# Mutating a nanobody against a multi-ubiquitin domain

A proline in a helical stretch, its rigid ring available to a partner, marks this site on the multi-ubiquitin domain-containing protein from Micrococcales. Nearby lie alanines, threonines, glutamates and more prolines. Our binder is a nanobody, and all the structures and binding effects here are computed, not measured.

Target: MSAEASKKPDNPSTYEIVVNGQLKEVPAATVTYASVGAIAFPEHAGNGDITFVITYRKAHEPKEGSLTEGGTVEVKHRGTVFNVTFTRRS

Starting nanobody: EVQLQASGGGLVQAGGSLRLSCAASRSLLSFWFMGWYRQAPGKQRELVASIIFPDSTYYPDSVKGRFAISRDNAENTVYLQMNSLKPEDTAVYYCNTRDTYNRQFWGQGTQVTVSS

Modelled complex:
């Protein structure tokens, strides 16, 4: 098993993140405000009346902070954590 | 550039079924989001089904259990199976995809009309 296991890609094409305490996969290391918001609240995907409030930890530089509209985060292959809430735009 | 070709709409009796198709000009594996929206006259566009990479599906309560989203990666096509259709499902239906740079792509609308 060991030699064949070393040939099997562990996850070179996907990244494992935590969003509101749940494991999620994304297809690229760069994640956007809109993608993280939709992963957390699929019912609000593309809703212009909603503002997501997103913080993150254990990313690549910057290792932690806020992810705002128009911004991106470079996630690690695993272990990057997002916390997401939303408010209605005024 | 991504082109989306939506089809499969039409007139159907209440209780009937339709399957919508959305053919993409690019591999579906390049998208983190694939979804169907609908808009009736005078109403806001609303999401009725989505797939978030790799296989997370979502449906609002108004269609849950009646609508099913699926995809065929070999044909680069996203489907919406609509069962137990009601007059309130009457709307123009749009497919939407989003790539990893969060660029959105929209298909043209396809009319679904459900008569009593």
């Amino acid at each position: 098993m060991s030699a064949e296991a070393s040939k099997k890609p562990d996850n070179p094409s996907t990244y494992e993140i935590v969003v509101n305490g749940q494991l999620k996969e994304v297809p690229a290391a760069t994640v956007t405000y809109a993608s993280v918001g939709a992963i957390a609240f699929p019912e609000h995907a593309g809703n212009g009346d909603i503002t997501f409030v997103i913080t993150y930890r254990k990313a690549h530089e910057p290792k932690e902070g806020s992810l705002t509209e128009g911004g991106t985060v470079e996630v690690k292959h695993r272990g990057t954590v997002f916390n997401v809430t939303f408010t209605r735009r005024s | 550039e991504v082109q989306l070709q939506a089809s499969g709409g039409g007139l159907v009796q209440a209780g009937g079924s339709l399957r919508l198709s959305c053919a993409a000009s690019r591999s579906l594996l390049s998208f983190w989001f694939m979804g169907w929206y609908r808009q009736a006259p005078g109403k806001q566009r609303e999401l009725v089904a989505s797939i978030i990479f790799p296989d997370s599906t979502y449906y609002p309560d108004s269609v849950k259990g009646r609508f099913a989203i699926s995809r065929d990666n070999a044909e680069n096509t996203v489907y919406l199976q609509m069962n137990s259709l009601k007059p309130e499902d009457t709307a123009v239906y749009y497919c939407n995809t989003r790539d990893t740079y969060n660029r959105q792509f929209w298909g043209q609308g396809t009319q679904v009309t459900v008569s009593s």

Numbering runs sequentially along each chain, without an antibody scheme. Mutations are always in the nanobody, and each mutant is compared with the parent sequence, the best design so far.

## I52L/Y58E

What is the expected effect of I52L/Y58E on binding?

Prediction: Expected to diminish binding. In the parent's CDR2, I52 rests against target A38, I39 and P42, and Y58 against P42 and E43. The mutant cannot be placed reliably. Glutamate may be repelled by E43, though the leucine could also be responsible.

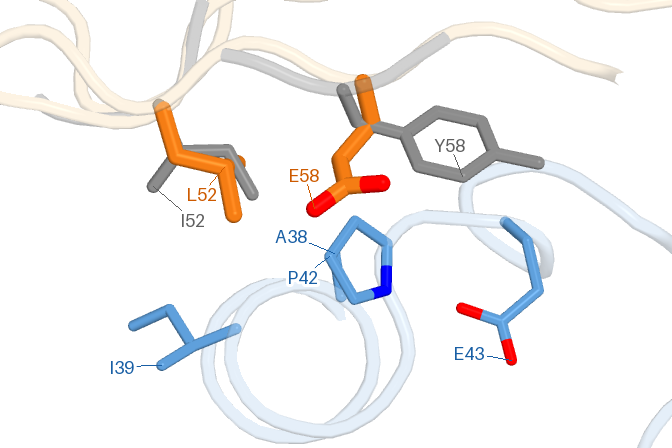
I52L/Y58E beside target A38, I39, P42 and E43, with old side chains gray, new ones orange and target residues blue. In every panel, a dashed line is a polar contact in that particular model; the text counts only contacts that most of the models share.

## T100P

How does T100P change affinity for the target?

Prediction: Probably lowers it. T100 in CDR3 leans on target A28, and with proline the modelled complex becomes uncertain. Proline restricts the backbone and removes a hydroxyl, either of which might unsettle the loop.

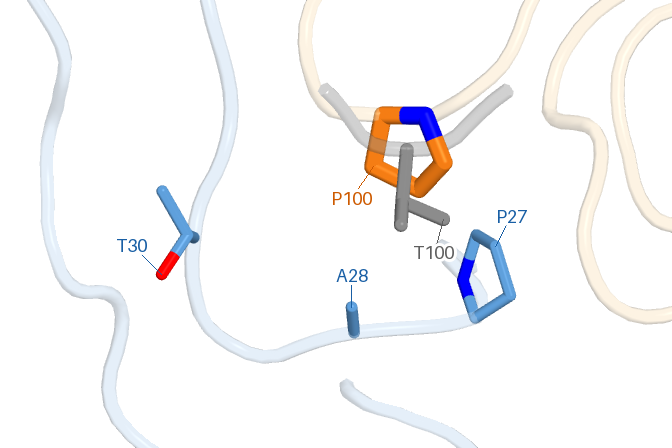
T100P near target P27, A28 and T30.

## I52T/Y58K

Up, down or flat: where does I52T/Y58K take binding?

Prediction: Sharply down. No dependable binding mode emerges. Lysine could in principle pair with target E43, but the mutant gives up an aromatic ring and some nonpolar bulk, which probably suit target P42 better.

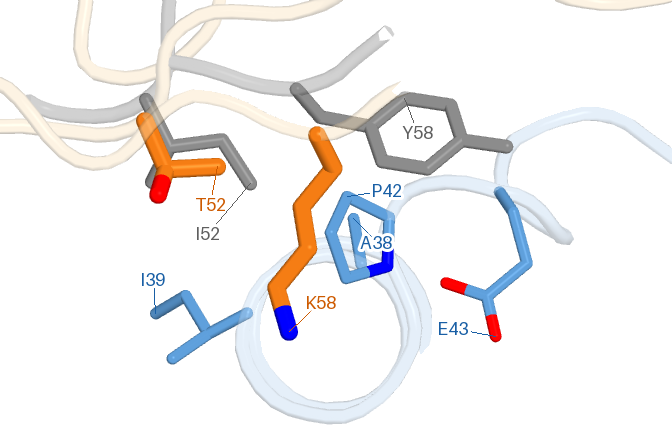
I52T/Y58K beside target A38, I39, P42 and E43.

## W32L/N102T

What should W32L/N102T do to binding?

Prediction: Expected to diminish it greatly. The parent's CDR1 W32 spans target P27, A34, S35 and A38, while CDR3 N102 meets target T32. The mutant's placement is unclear. Leucine probably covers less than tryptophan's broad ring, but the two mutations cannot be separated.

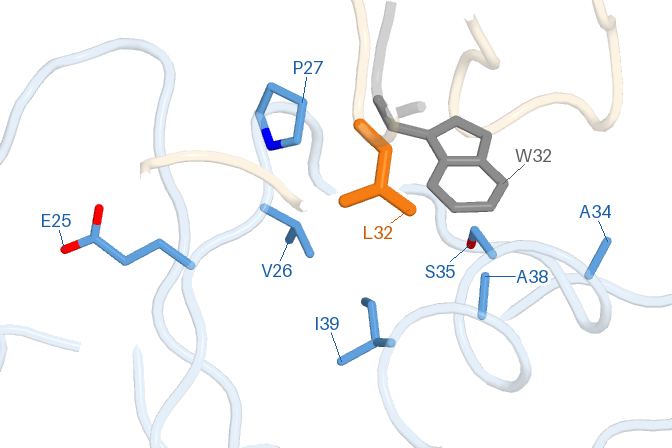
W32L with target residues including P27, A34, S35 and A38.

## I52Y/P54R

How does I52Y/P54R change affinity?

Prediction: Probably lowers it a lot. The model finds no trustworthy fit. Tyrosine may crowd the space I52 fills, and arginine, despite complementing the charge of target E25, removes the rigid CDR2 proline that lies against it.

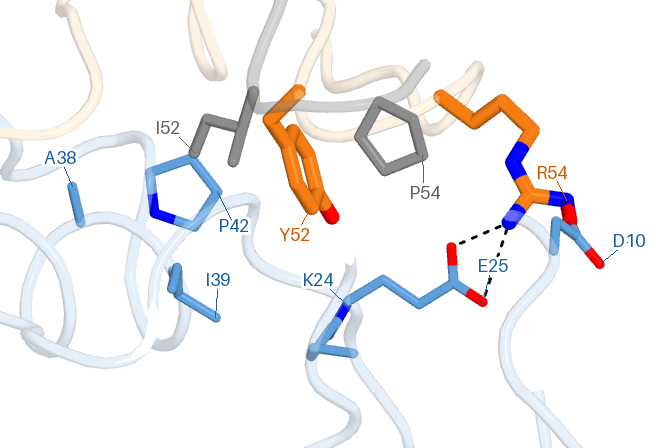
I52Y/P54R with target residues including E25, A38, I39 and P42.

## N102D

Is binding up, down or flat with N102D?

Prediction: Up. Aspartate keeps asparagine's contact with target T32 and adds a hydrogen bond to it. A carboxylate is a strong acceptor in nearly the same shape, which plausibly explains the gain. This mutant becomes the parent sequence.

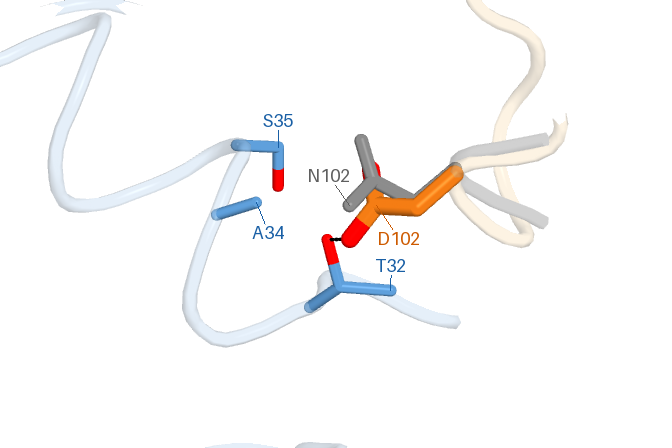
N102D beside target T32, A34 and S35.

## Y101S/D102N

What effect is expected from Y101S/D102N?

Prediction: Expected to diminish binding greatly. Restoring asparagine removes the hydrogen bond, leaving faint contact with target T32 and A34. Serine also loses Y101's light touch on target T30 and T32. The reversal likely costs something, and serine may add to it.

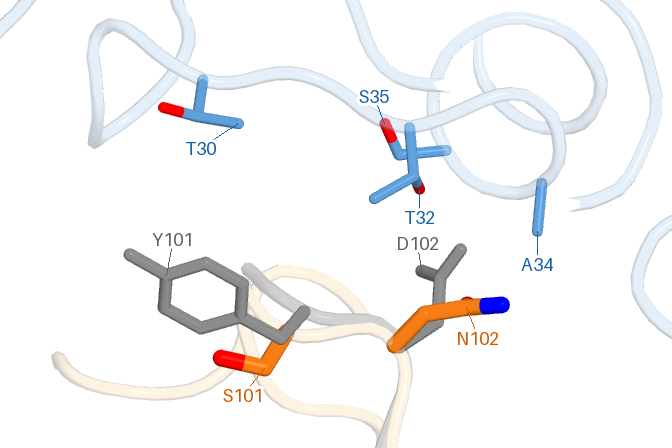
Y101S/D102N near target T30, T32, A34 and S35.

## S56T/Y101L

What does S56T/Y101L do to affinity?

Prediction: Probably raises it. In CDR2, threonine brushes target P42, where serine made no lasting contact. L101 grazes only target T32, and nanobody W32 loses its contact with target P27. These small shifts do not explain the gain, but both mutations carry forward.

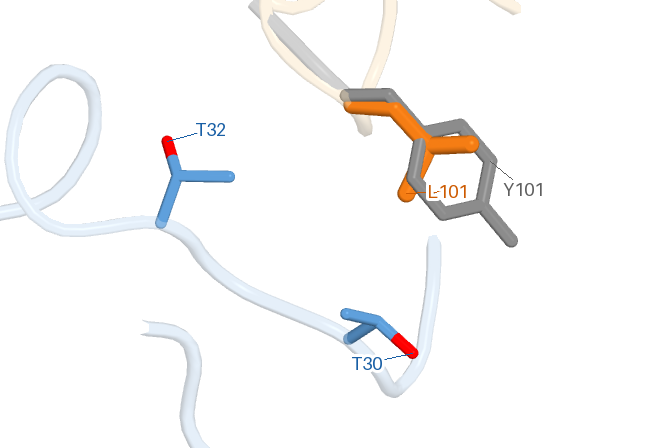
Y101L near target T30 and T32.

## F53L/L101I

Up, down or flat for F53L/L101I?

Prediction: Far down. The parent's CDR2 F53 lies across target T14, E25, V26 and P27, whereas L101 is peripheral. The mutant has no convincing docked position. Losing the flat ring is the likelier cause, though it is not tested alone.

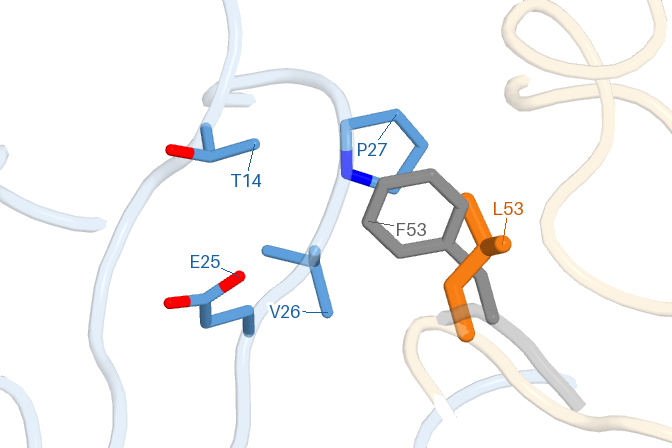
F53L beside target T14, E25, V26 and P27.

## L29F/F33R

What is the expected effect of L29F/F33R?

Prediction: Expected to have little effect on binding. In CDR1, L29 only skims target P27, while F29 settles against N11, P12 and T14. R33, like F33, just reaches target A45. Nanobody D102 loses its hydrogen bond, so gains and losses may cancel. The parent stays.

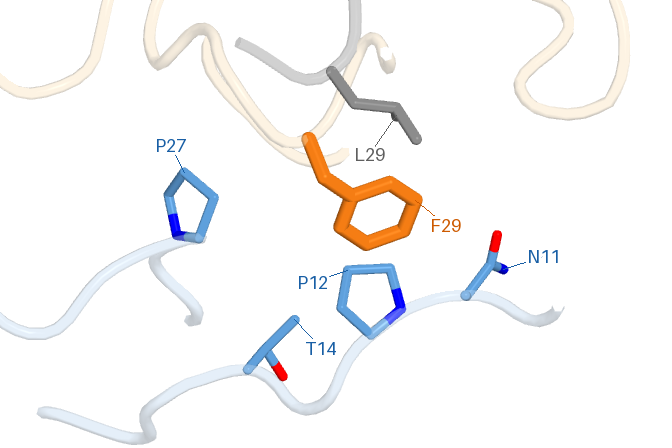
L29F near target N11, P12, T14 and P27.

## L29F/D55S

How does L29F/D55S change affinity?

Prediction: Probably leaves it about unchanged. F29 again meets target N11 and P12, and CDR2 position 55 stays out of regular contact with either side chain. Extra aromatic contact here seems to buy little, and the parent is kept.

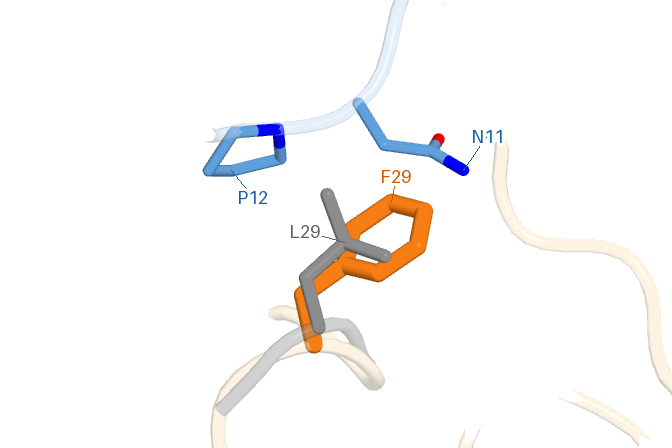
L29F beside target N11 and P12.

## W32Y/F33I

Does W32Y/F33I send binding up, down or flat?

Prediction: Steeply down. Tyrosine touches target S35 and hydrogen-bonds to its backbone, but loses tryptophan's contacts with A34 and A38. I33 meets target A38 in place of A45. The new contacts apparently cannot replace the larger ring's coverage.

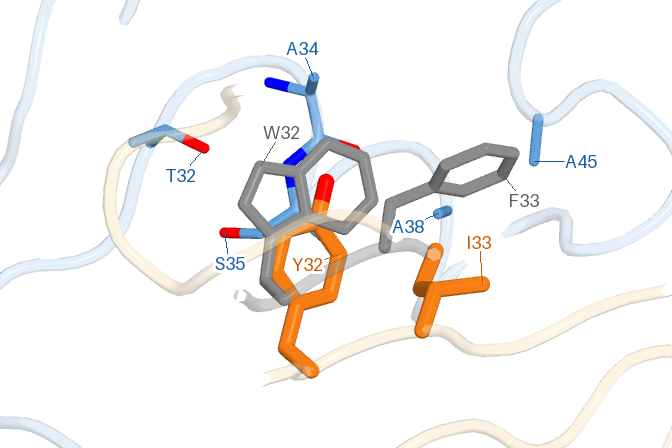
W32Y/F33I with target T32, A34, S35, A38 and A45.

## W32A/Y58H

What should we expect from W32A/Y58H?

Prediction: Expected to diminish binding greatly. The mutant has no reliable orientation on the target. Alanine removes the ring covering the target's helix, and histidine offers target P42 a smaller, more polar face than tyrosine. Both may contribute.

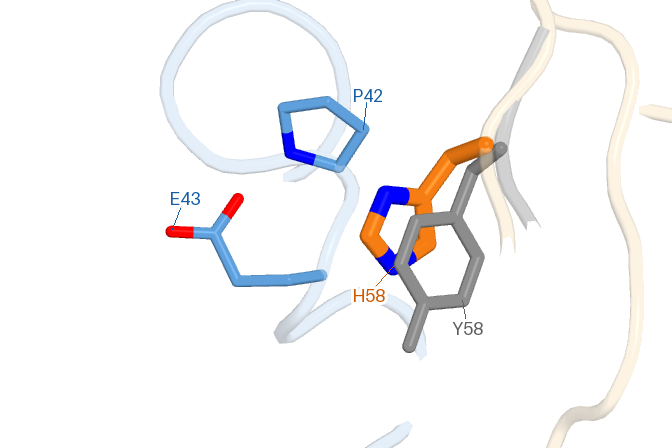
Y58H beside target P42 and E43.

## W32Q

How does W32Q affect affinity?

Prediction: Probably lowers it a lot. Glutamine keeps only target S35 among tryptophan's partners, and the nanobody shifts. Framework Y37 gains a hydrogen bond to the backbone of target A45, and D102 reaches target A34, without making up the loss. This lone mutation ties the drop to position 32, probably through lost nonpolar surface.

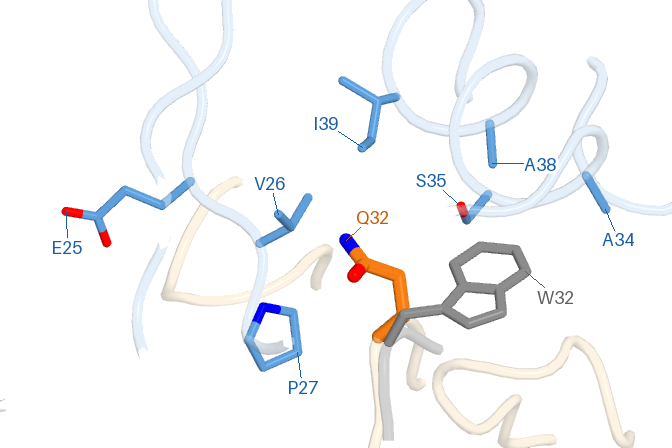
W32Q with target residues including P27, A34, S35 and A38.

## W32Y/D102H

Up, down or flat with W32Y/D102H?

Prediction: Far down. The complex is too uncertain to read new contacts. The mutant shrinks the ring over target A34, S35 and A38 and replaces the carboxylate bonded to target T32, so either mutation could be costly.

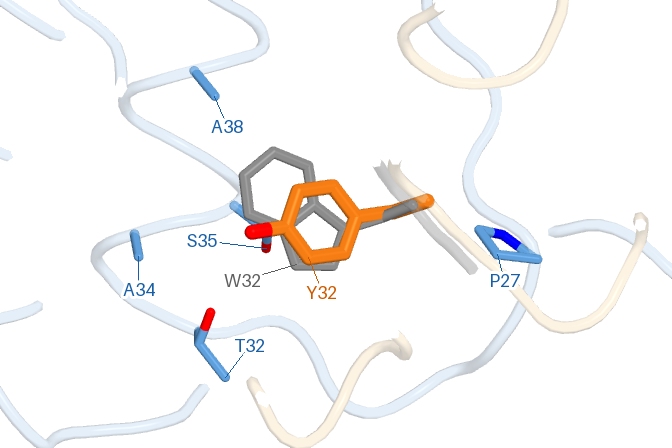
W32Y near target P27, T32, A34, S35 and A38.

## L29R/R98K

What is the expected effect of L29R/R98K?

Prediction: Expected to enhance binding. Arginine trades leucine's glancing contact with target P27 for a firmer one with P12. In CDR3, K98 skims target G46 as R98 did. Phenylalanine also reached P12 without benefit, so that contact alone does not explain the gain. Both mutations join the parent sequence.

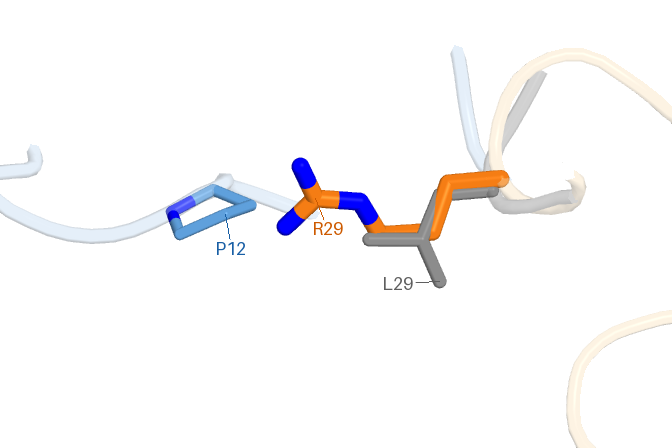
L29R beside target P12.

## F33Y/D102E

How does F33Y/D102E change affinity?

Prediction: Probably lowers it a lot. Y33 still grazes target A45, and E102 keeps both the contact and the hydrogen bond with target T32. The contacts leave this drop unexplained, though the longer acid or the added hydroxyl may fit poorly.

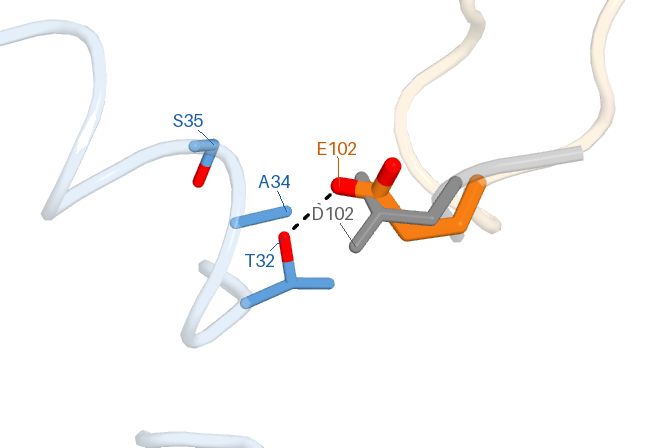
D102E beside target T32, A34 and S35.

## What this target wants

The best design carries L29R/S56T/R98K/Y101L/N102D. It is predicted to bind far better than the start, with a confidently modelled interface.

Final nanobody: EVQLQASGGGLVQAGGSLRLSCAASRSLRSFWFMGWYRQAPGKQRELVASIIFPDTTYYPDSVKGRFAISRDNAENTVYLQMNSLKPEDTAVYYCNTKDTLDRQFWGQGTQVTVSS

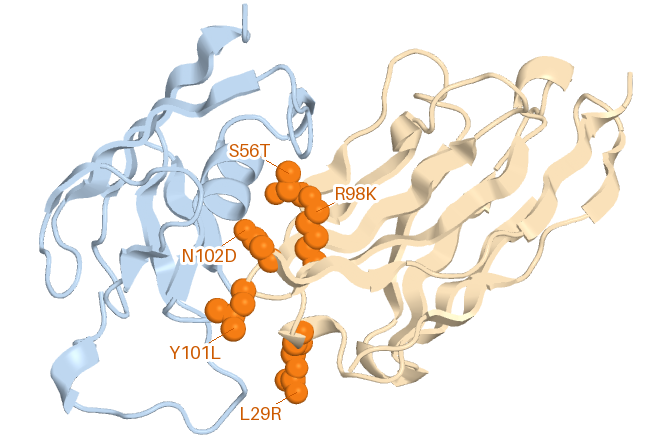
The final complex, with the target pale blue, the nanobody pale orange and side chains that differ from the start as orange spheres.

The predictions favor broad rings and nonpolar side chains at the core. Nanobody W32 covers target A34, S35 and A38, and every mutant replacing it fares far worse. In CDR2, I52 fits against target A38, I39 and P42, F53 spans T14 and E25 through P27, P54 meets E25, and Y58 covers P42 and E43. These four were only changed in pairs with other mutations, so their individual importance is less certain.

In CDR3, the predictions favor threonine over proline at 100, beside target P27 and A28, and a short acid, D102, hydrogen-bonded to target T32. At the edges, they favor R29 against target P12 together with K98, and T56 together with L101.

They argue against shrinking the core rings or trading them for polar or charged groups, even when a new hydrogen bond or charge pair looks available.